User: The target is an anti-sigma factor antagonist from Chloroflexota: MITLKHYPVSEKSAVVVMGGQLDADGCRQIELPLWEIIQQYPGSQLVIDLTYVNYLSSFAVGFLVEACGTVMQYGGKMSISNPQPHVYETLYLNGADMVIPIYESYKAALADGQYS

The starting antibody Fv, numbered sequentially along each chain, is: VH: DVQLQESGPSLVKPSQTLSLTCSVTGDSVTRQHWSWIRKFPGNRLEYMGYVRYDGSAYYNPSLKSRISITRDTSKNQYYLDLNSVTTEDTATYYCANFHLEYWGQGTLVTVSA VL: DIVLTQSPATLSVTPGNSVSLSCRASQSVMFQLHWYQQKSHESPRLLIKAISYRSSGIPSRFSGSGSGTDFTLSINSVETEDFGMYFCQQMSGDPATFGGGTKLEIK

In silico complex, binder last:
């Protein structure tokens, strides 16, 4: 079961928390809700927190990179926080870290993005 | 500031083992995966393989029977061994990080009798 | 292996003009398509990562685009320092592969 929640931090920042198995089917289920969240925070910093994601497919890495591109087109920034070790390895092997900053915590991501 | 530096012999005889060292500064060989790439005369680039941060390795299938990539964490170095070389292994050899963002300066190795 | 075919093999251009370099993949490549510049006696330099993201310190006259199997590196207003070899590279398939390169030279 895939879950998606978001928590505003300021007018220009929010944390988006994903949970469950993020594979092709999971991505399909959250695609529209995630798009709607992105549109709610134009020009903003969005931190995608992966604490509760227990599986990430190679397809889902591409999904996240595409979402990052969309956020940037709206003038915002996207980062990832707190992936489990095996989820981090999938991100790393598929090159997501080349374009999406990855942090140990959402607080670290918010602090860095605010002063970039 | 990550820096990589290749070292080793510039001339190797056919049938011998080509052995190269990459010295890494500004990062630890245990913190990421580290790659070897070579460039043949005529500008053809070939990805050879990488050593993982846990010491295991991936090899390009075209080289799997002849290649070994290892590391020494105490020296912060990783190594390329290519067995049974021929003149077709003449190339400039580069070390680089996993995503090929940082490259060494390259070392030309000539395989010649 | 995913074969990357770059064209043209050589591209002659007068400084100040704009050029486009092509990279075509034998199979679909998602986002792991990268562009490198290599000048004589230098190591490859990462220019564009993940199709369209400029690497740190790369001038804005460089841009990348494309999807699927067709990718383009564009250089607006070529400068004399831009002459050299350009390679595309993919990490979507196993093993990672490079294109044959395009030589950009002064004309």
């Amino acid at each position: 079961m895939i879950t998606l929640k978001h928590y505003p931090v300021s007018e220009k920042s929010a944390v988006v928390v994903m949970g469950g198995q993020l594979d092709a089917d999971g991505c399909r289920q959250i695609e529209l809700p995630l798009w709607e969240i992105i549109q709610q925070y134009p020009g903003s910093q969005l931190v995608i927190d992966l604490t509760y994601v227990n599986y990430l497919s190679s397809f889902a890495v591409g999904f996240l990179v595409e979402a990052c591109g969309t956020v940037m087109q709206y003038g915002g920034k996207m980062s990832i926080s707190n992936p489990q070790p095996h989820v981090y390895e999938t991100l790393y092997l598929n090159g997501a870290d080349m374009v999406i900053p990855i942090y140990e915590s959402y607080k670290a991501a918010l602090a860095d993005g605010q002063y970039s | 500031d990550v820096q990589l530096q290749e070292s080793g012999p510039s001339l190797v005889k056919p049938s011998q083992t080509l052995s190269l060292t990459c010295s890494v500064t500004g990062d630890s060989v245990t913190r990421q995966h580290w790659s070897w790439i070579r460039k043949f005369p005529g500008n053809r680039l070939e990805y050879m393989g990488y050593v993982r941060y846990d010491g295991s390795a991936y090899y390009n299938p075209s080289l799997k029977s002849r290649i070994s990539i290892t590391r020494d964490t105490s020296k912060n170095q990783y190594y390329l061994d290519l067995n049974s070389v021929t003149t077709e292994d003449t190339a400039t050899y580069y070390c680089a990080n996993f995503h090929l963002e940082y490259w060494g300066q390259g070392t030309l190795v000539t395989v010649s009798a | 292996d995913i074969v990357l075919t770059q064209s043209p093999a050589t591209l002659s251009v007068t400084p100040g003009n704009s050029v486009s370099l092509s990279c075509r993949a034998s199979q679909s490549v998602m986002f792991q398509l990268h562009w490198y510049q290599q000048k004589s006696h230098e190591s490859p330099r990462l220019l564009i990562k993940a199709i369209s993201y400029r690497s740190s310190g790369i001038p804005s006259r460089f841009s990348g685009s494309g999807s699927g199997t067709d990718f383009t590196l564009s250089i607006n207003s070529v400068e004399t320092e831009d002459f050299g070899m350009y390679f595309c590279q993919q990490m979507s398939g196993d093993p990672a592969t490079f294109g044959g390169g395009t030589k950009l030279e002064i004309k």

Every structure and outcome here is a prediction, and none rests on a binding measurement.

How does heavy-chain Phe98Met + light-chain Gln32Thr fare?

Expert: Heavy-chain Phe98 rests against target Tyr92 and Leu93, while light-chain Gln32 touches target Asn94 and hydrogen-bonds to its backbone. The design scores far below the starting antibody, which remains the working design. The model cannot place it reliably on the target. Losing the flat ring or shortening the hydrogen-bonding side chain could each be responsible.

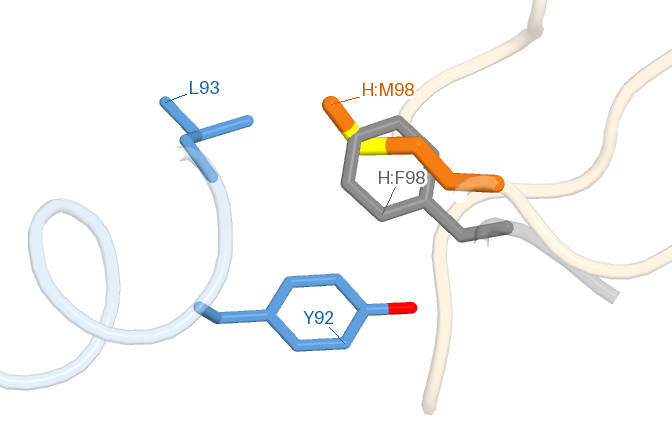
Heavy-chain Phe98Met is shown by target Tyr92 and Leu93, with the old side chain gray, the new one orange and target residues blue. Each close-up shows one of several predicted models, with close polar atoms joined by dashes; the text counts only contacts that most of the models share.

User: What about light-chain Ser52Lys?

Expert: This CDR-L2 serine has no steady contact with the target. The change brings a predicted gain and joins the working design. The lysine makes no steady contact here either, although heavy-chain Glu101 now meets target Met98. The effect may be indirect, as the local contacts do not explain it.

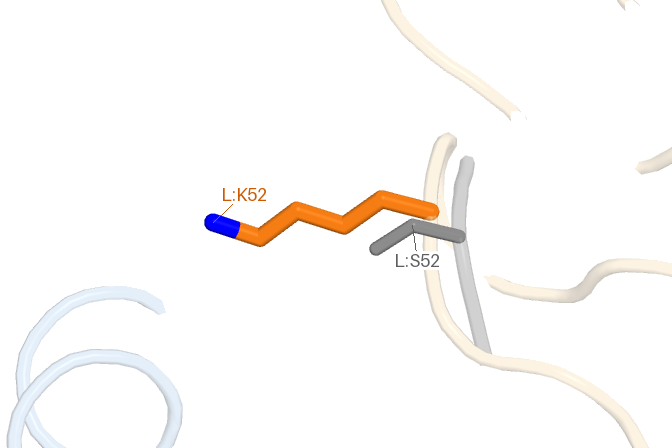
Light-chain Ser52Lys is shown with no target residue near enough to draw.

User: And its neighbor, light-chain Tyr53Arg?

Expert: The tyrosine lies against target Gly69, Met72 and Val99. With arginine, the antibody is far less likely to bind, by the model, so tyrosine stays. No dependable arrangement emerges. This nonpolar patch probably offers a charged group little in return for the water it must shed.

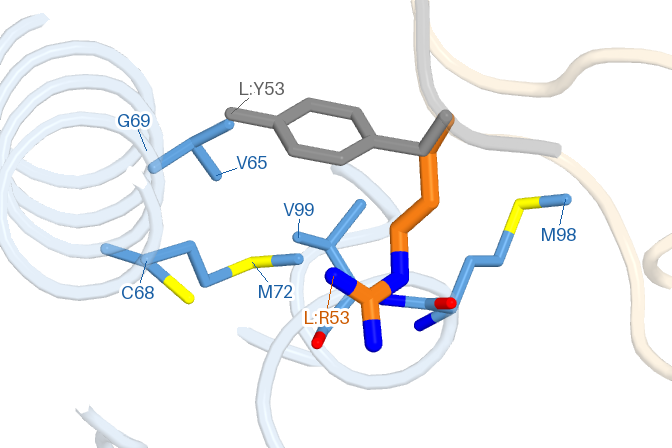
Light-chain Tyr53Arg is overlaid on the earlier design's pose, near target Val65, Gly69, Met72 and Val99.

User: What does heavy-chain His99Tyr do?

Expert: This CDR-H3 histidine touches target Tyr92 and Met98, and hydrogen-bonds to the target's Asp97 and Tyr92 backbone. The result is a large predicted loss, and the change is dropped. The complex has no reliable placement. Tyrosine is longer and lacks the ring nitrogens, so it probably cannot form those bonds in the same space.

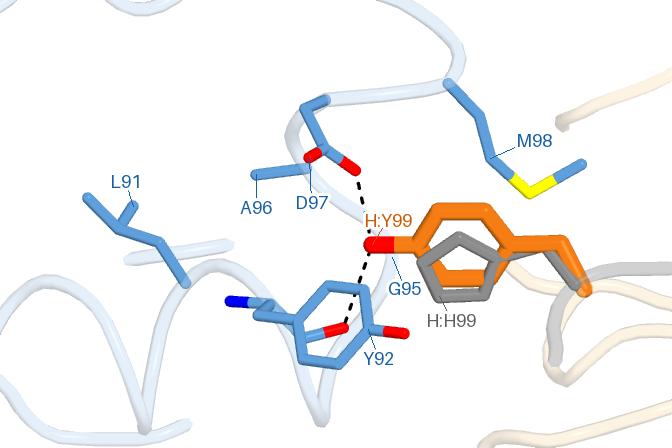
Heavy-chain His99Tyr appears among target Tyr92, Gly95, Asp97 and Met98.

User: How about heavy-chain His99Gln?

Expert: It replaces the same histidine, with its contacts to target Tyr92, Asp97 and Met98. This design also scores far below the working design, and its position on the target is uncertain. Glutamine can donate and accept hydrogen bonds, so polarity alone seems insufficient. The compact ring may matter too.

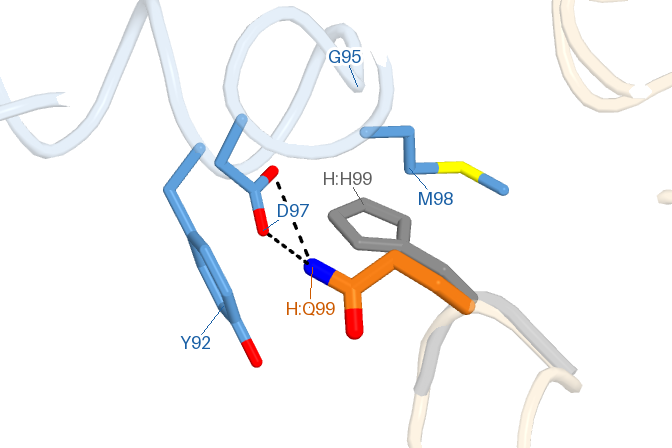
Heavy-chain His99Gln is drawn with target Tyr92, Gly95, Asp97 and Met98.

User: What happens with heavy-chain Phe98Tyr + light-chain Phe31Trp?

Expert: Heavy-chain Phe98 contacts target Tyr92 and Leu93. Light-chain Phe31, in CDR-L1, covers target Val61, Gly62, Val65 and Asn94. The pair scores about level with the working design and is not adopted.

Both new rings keep those contacts. The tyrosine adds a hydrogen bond to the target's Leu93 backbone, and the tryptophan reaches target Gly95. Light-chain Tyr53 gains a bond to the target's Val65 backbone, while light-chain Gln32 loses its bond to target Asn94. Larger aromatics seem tolerated, but extra contacts need not add up to a benefit.

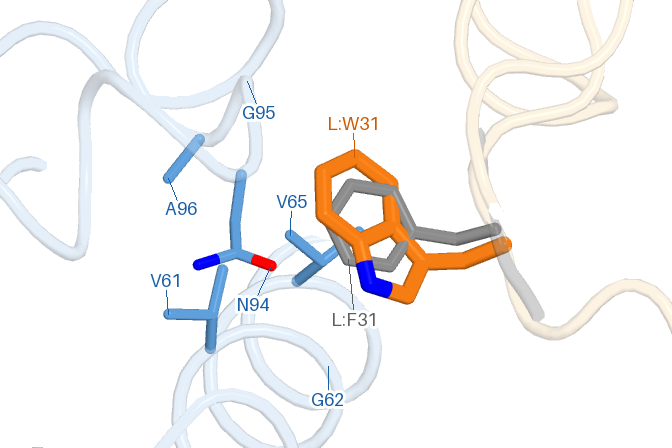
Light-chain Phe31Trp is shown beside target Val61, Gly62, Val65, Asn94 and Gly95.

User: And heavy-chain His33Phe + Tyr53Arg?

Expert: His33, in CDR-H1, leans on target Tyr92 and bonds to it through its own backbone. Tyr53, in CDR-H2, hydrogen-bonds to target Glu89. This antibody is more likely to bind, by the model, and becomes the working design.

Heavy-chain Phe33 keeps the histidine's contacts and adds target Leu93. Heavy-chain Arg53 forms a salt bridge with target Glu89 and lies against target Tyr92. Broader nonpolar contact and charge pairing are both plausible reasons, though neither change can be credited alone.

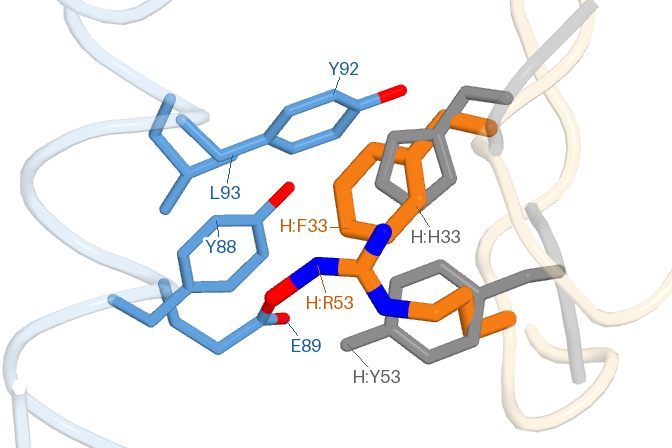
Heavy-chain His33Phe + Tyr53Arg is shown with target Tyr88, Glu89, Tyr92 and Leu93.

User: What comes of heavy-chain Gln32His?

Expert: This CDR-H1 glutamine only grazes target Tyr92. The prediction is essentially unchanged, so glutamine stays. Histidine brushes the same residue just as lightly, suggesting that neither side chain contributes much at this edge of the interface.

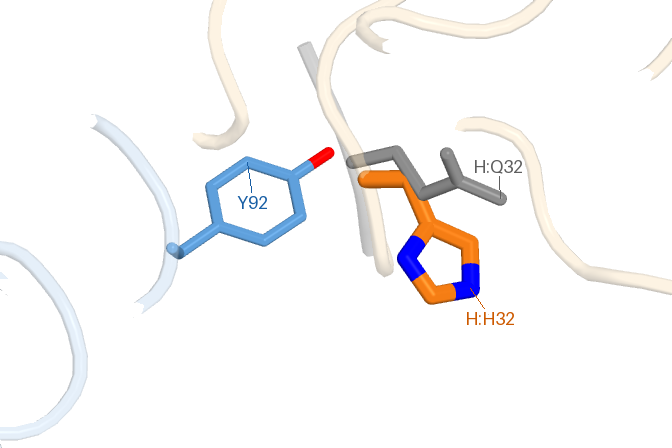
Heavy-chain Gln32His appears next to target Tyr92.

User: How does heavy-chain His99Leu + light-chain Phe31Val compare?

Expert: The histidine engages target Tyr92, Asp97 and Met98, and the phenylalanine spans target Val61, Gly62, Val65, Asn94 and Gly95. A large predicted loss follows, and neither change is kept. The model finds no convincing fit. Leucine cannot make side-chain hydrogen bonds and valine covers much less surface, so either could account for it.

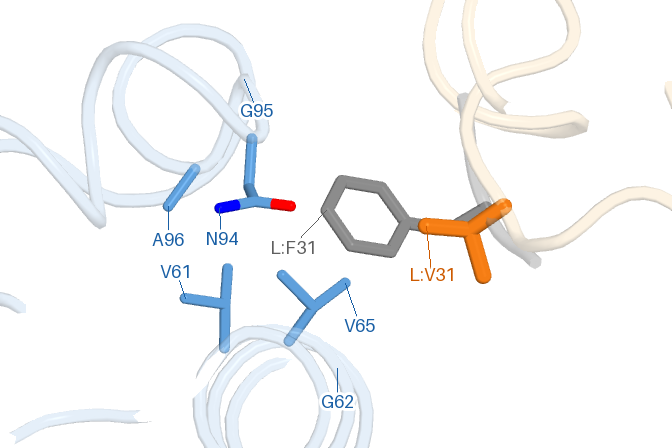
Light-chain Phe31Val is laid onto the earlier design's pose, by target Val61, Gly62, Val65 and Asn94.

User: What about heavy-chain Glu101Asp + light-chain Tyr53Asp?

Expert: The glutamate, in CDR-H3, touches target Met98, and the tyrosine sits against target Met72 and Val99. The design scores far below the working design, with no trustworthy placement. As with arginine at light-chain 53, a charge probably suits that patch poorly, though shortening heavy-chain 101 may contribute.

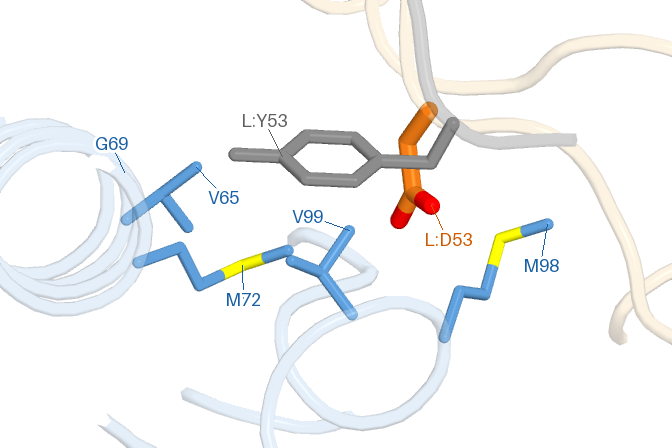
Light-chain Tyr53Asp is overlaid on the earlier design's pose, near target Val65, Gly69, Met72 and Val99.

User: And light-chain Tyr53Phe?

Expert: The tyrosine's partners are again target Met72 and Val99. This design scores above the working design and replaces it. Phenylalanine keeps both partners and adds target Val65 and Gly69, while heavy-chain His99 picks up target Gly95. Removing the hydroxyl probably lets the ring settle into the nonpolar patch, which fits the losses in both designs that put a charge here.

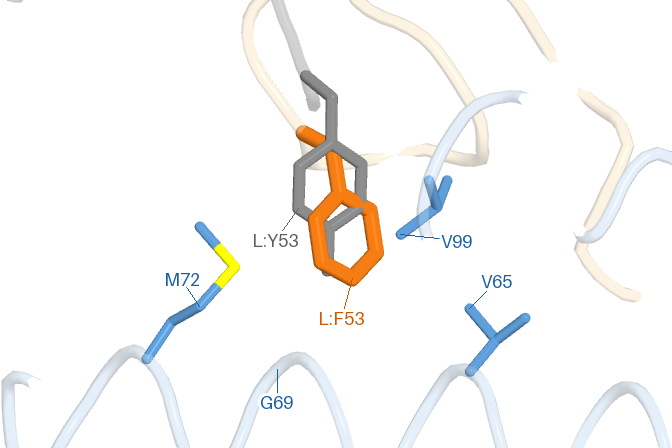
Light-chain Tyr53Phe is drawn with target Val65, Gly69, Met72 and Val99.

User: What does heavy-chain Phe98Ile + His99Asn do?

Expert: Phe98 meets target Tyr92 and Leu93. His99 bonds to the target's Tyr92 backbone and touches its Tyr92, Gly95 and Met98. By the model, the antibody is far less likely to bind, so both rings stay. Its position on the target is unresolved. The smaller side chains may leave CDR-H3 fitting poorly around target Tyr92, but their effects cannot be separated.

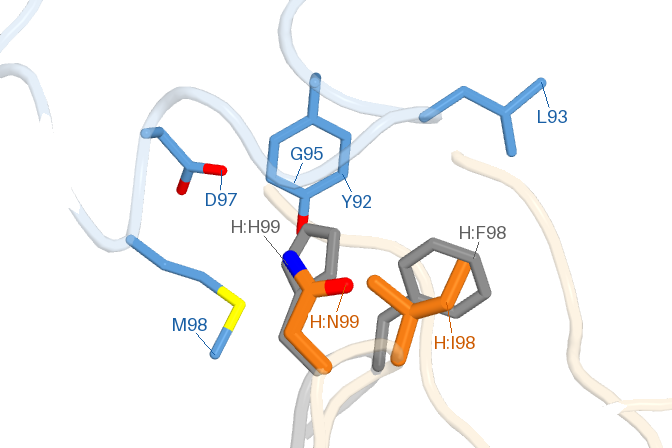
Heavy-chain Phe98Ile + His99Asn is shown among target Tyr92, Leu93, Gly95, Asp97 and Met98.

User: How about heavy-chain Phe98Ser alone?

Expert: The ring being replaced lies against target Tyr92 and Leu93. The predicted loss is large, and phenylalanine stays. Serine hydrogen-bonds to target Tyr92 but gives up the nonpolar contacts, and heavy-chain Arg53 loses its hold on target Glu89 and Tyr92. The ring therefore seems to support neighboring interactions as well as its own. That fits the other designs at this position, where only the one with tyrosine holds level.

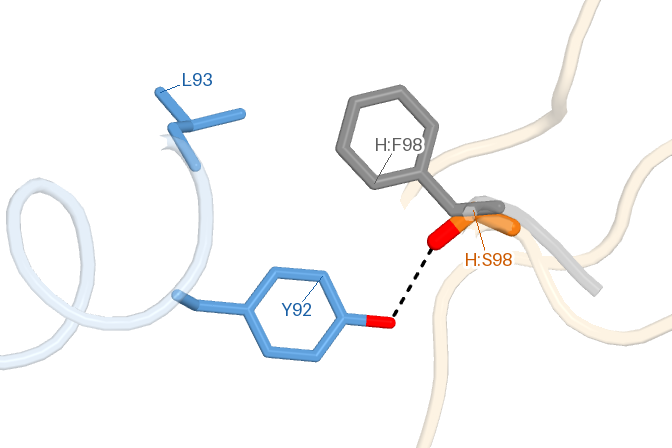
Heavy-chain Phe98Ser appears beside target Tyr92 and Leu93.

User: What happens with heavy-chain Phe33Val + light-chain Phe53Val?

Expert: Heavy-chain Phe33 touches target Tyr92 and Leu93, with a backbone hydrogen bond to the former. Light-chain Phe53 covers target Val65, Gly69, Met72 and Val99. The pair scores far below the working design.

Heavy-chain Val33 still touches target Tyr92, without the bond, and light-chain Val53 has no lasting contact. Light-chain Phe31 trades target Gly62 for Gly95, while heavy-chain His99 and Glu101 lose target Gly95 and Met98, respectively. Valine is nonpolar but probably too short at one or both sites.

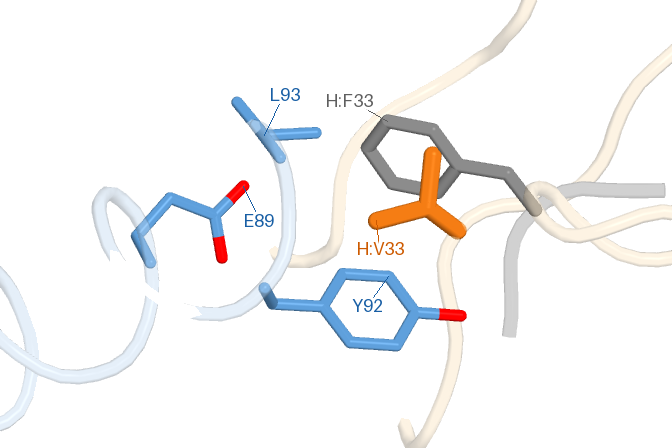
Heavy-chain Phe33Val is shown with target Glu89, Tyr92 and Leu93.

User: And heavy-chain Glu101Gly + light-chain Phe31Gln?

Expert: The glutamate contacts target Met98, and the phenylalanine covers target Val61, Gly62, Val65 and Asn94. Together the changes bring a large predicted loss and are set aside. The model settles on no clear arrangement. Glycine removes a contacting side chain, and polar glutamine is probably a poor match for the target's valines.

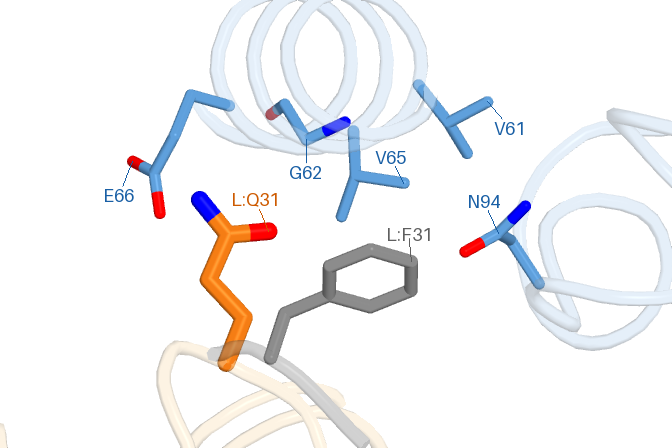
Light-chain Phe31Gln is laid onto the earlier design's pose, near target Val61, Gly62, Val65 and Asn94.

User: What does heavy-chain Glu101Gly do by itself?

Expert: Here only the side chain touching target Met98 is removed. The design scores below the working design, so glutamate stays. Glycine makes no steady contact, and heavy-chain His99 loses target Gly95. Glutamate may supply useful reach, or glycine may loosen the loop. The paired design's loss is larger, suggesting that light-chain Phe31Gln carries its own cost.

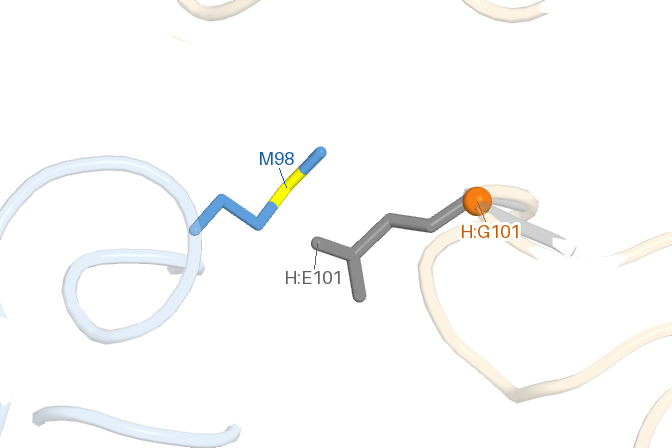
Heavy-chain Glu101Gly is drawn beside target Met98.

User: How does heavy-chain Tyr58Asn fare?

Expert: This CDR-H2 tyrosine has no consistent partner on the target. There is neither a clear predicted gain nor a loss, and the working design stands. Asparagine finds no partner either, so the position probably lies outside the contact surface.

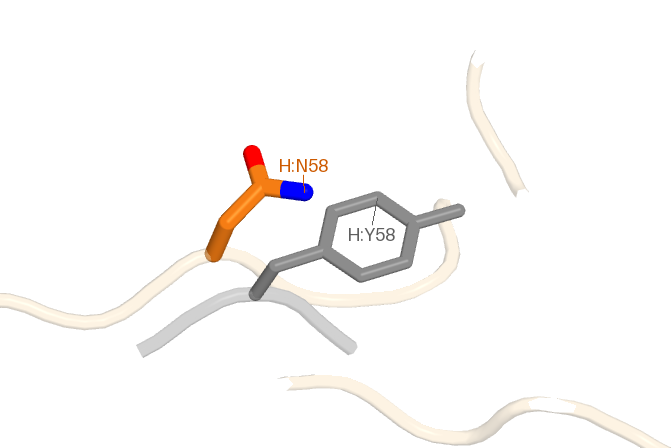
Heavy-chain Tyr58Asn is shown with no target residue close enough to include.

User: What about heavy-chain His99Arg + light-chain Gln32Thr?

Expert: The histidine touches target Tyr92, Gly95 and Met98 and bonds to that tyrosine's backbone, while the glutamine rests against target Asn94. The antibody is far less likely to bind, by the model, and neither change is kept.

Arginine preserves the histidine's contacts and adds a salt bridge with target Asp97, while threonine only skims target Asn94. These contacts do not readily explain so large a loss. Both designs containing light-chain Gln32Thr fare poorly, but so does every design replacing heavy-chain His99, leaving the cause open.

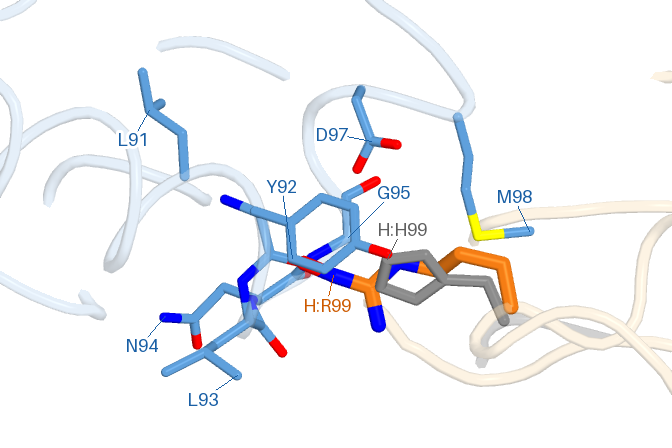
Heavy-chain His99Arg appears among target Tyr92, Gly95, Asp97 and Met98.

User: Which design is best overall?

Expert: It is the working design carrying heavy-chain His33Phe + Tyr53Arg and light-chain Ser52Lys + Tyr53Phe. It scores far above the start, with a confidently predicted interface. In this complex, light-chain Lys52 forms a salt bridge with target Glu66, a contact absent when the lysine first enters.

Its sequence is: VH: DVQLQESGPSLVKPSQTLSLTCSVTGDSVTRQFWSWIRKFPGNRLEYMGYVRRDGSAYYNPSLKSRISITRDTSKNQYYLDLNSVTTEDTATYYCANFHLEYWGQGTLVTVSA VL: DIVLTQSPATLSVTPGNSVSLSCRASQSVMFQLHWYQQKSHESPRLLIKAIKFRSSGIPSRFSGSGSGTDFTLSINSVETEDFGMYFCQQMSGDPATFGGGTKLEIK

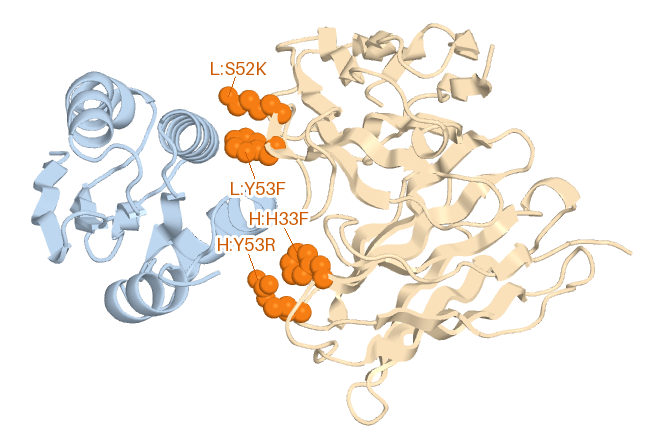
The whole final complex is shown with the target pale blue, the antibody pale orange and the side chains that differ from the start as orange spheres.

User: What does this target want from a binder?

Expert: The predictions favor aromatic rings against its helical surface. Phenylalanines at heavy-chain 33 and 98 meet target Tyr92 and Leu93. A ring at light-chain 31 covers target Val61, Gly62, Val65 and Asn94. At light-chain 53, phenylalanine is preferred to tyrosine against target Val65, Gly69, Met72 and Val99.

Among the polar positions, they favor histidine at heavy-chain 99, bonded to the target's Tyr92 backbone, and glutamate over glycine at heavy-chain 101, beside target Met98. The best design also keeps light-chain Gln32 against target Asn94, and the untested light-chain His34 and Lys49 against target Met98. Positive side chains at heavy-chain 53 and light-chain 52 pair with target Glu89 and Glu66, respectively.

The predictions disfavor a charge at light-chain 53, replacing heavy-chain His99, and trading the contacting rings for small or polar nonaromatic side chains, even when a new hydrogen bond appears.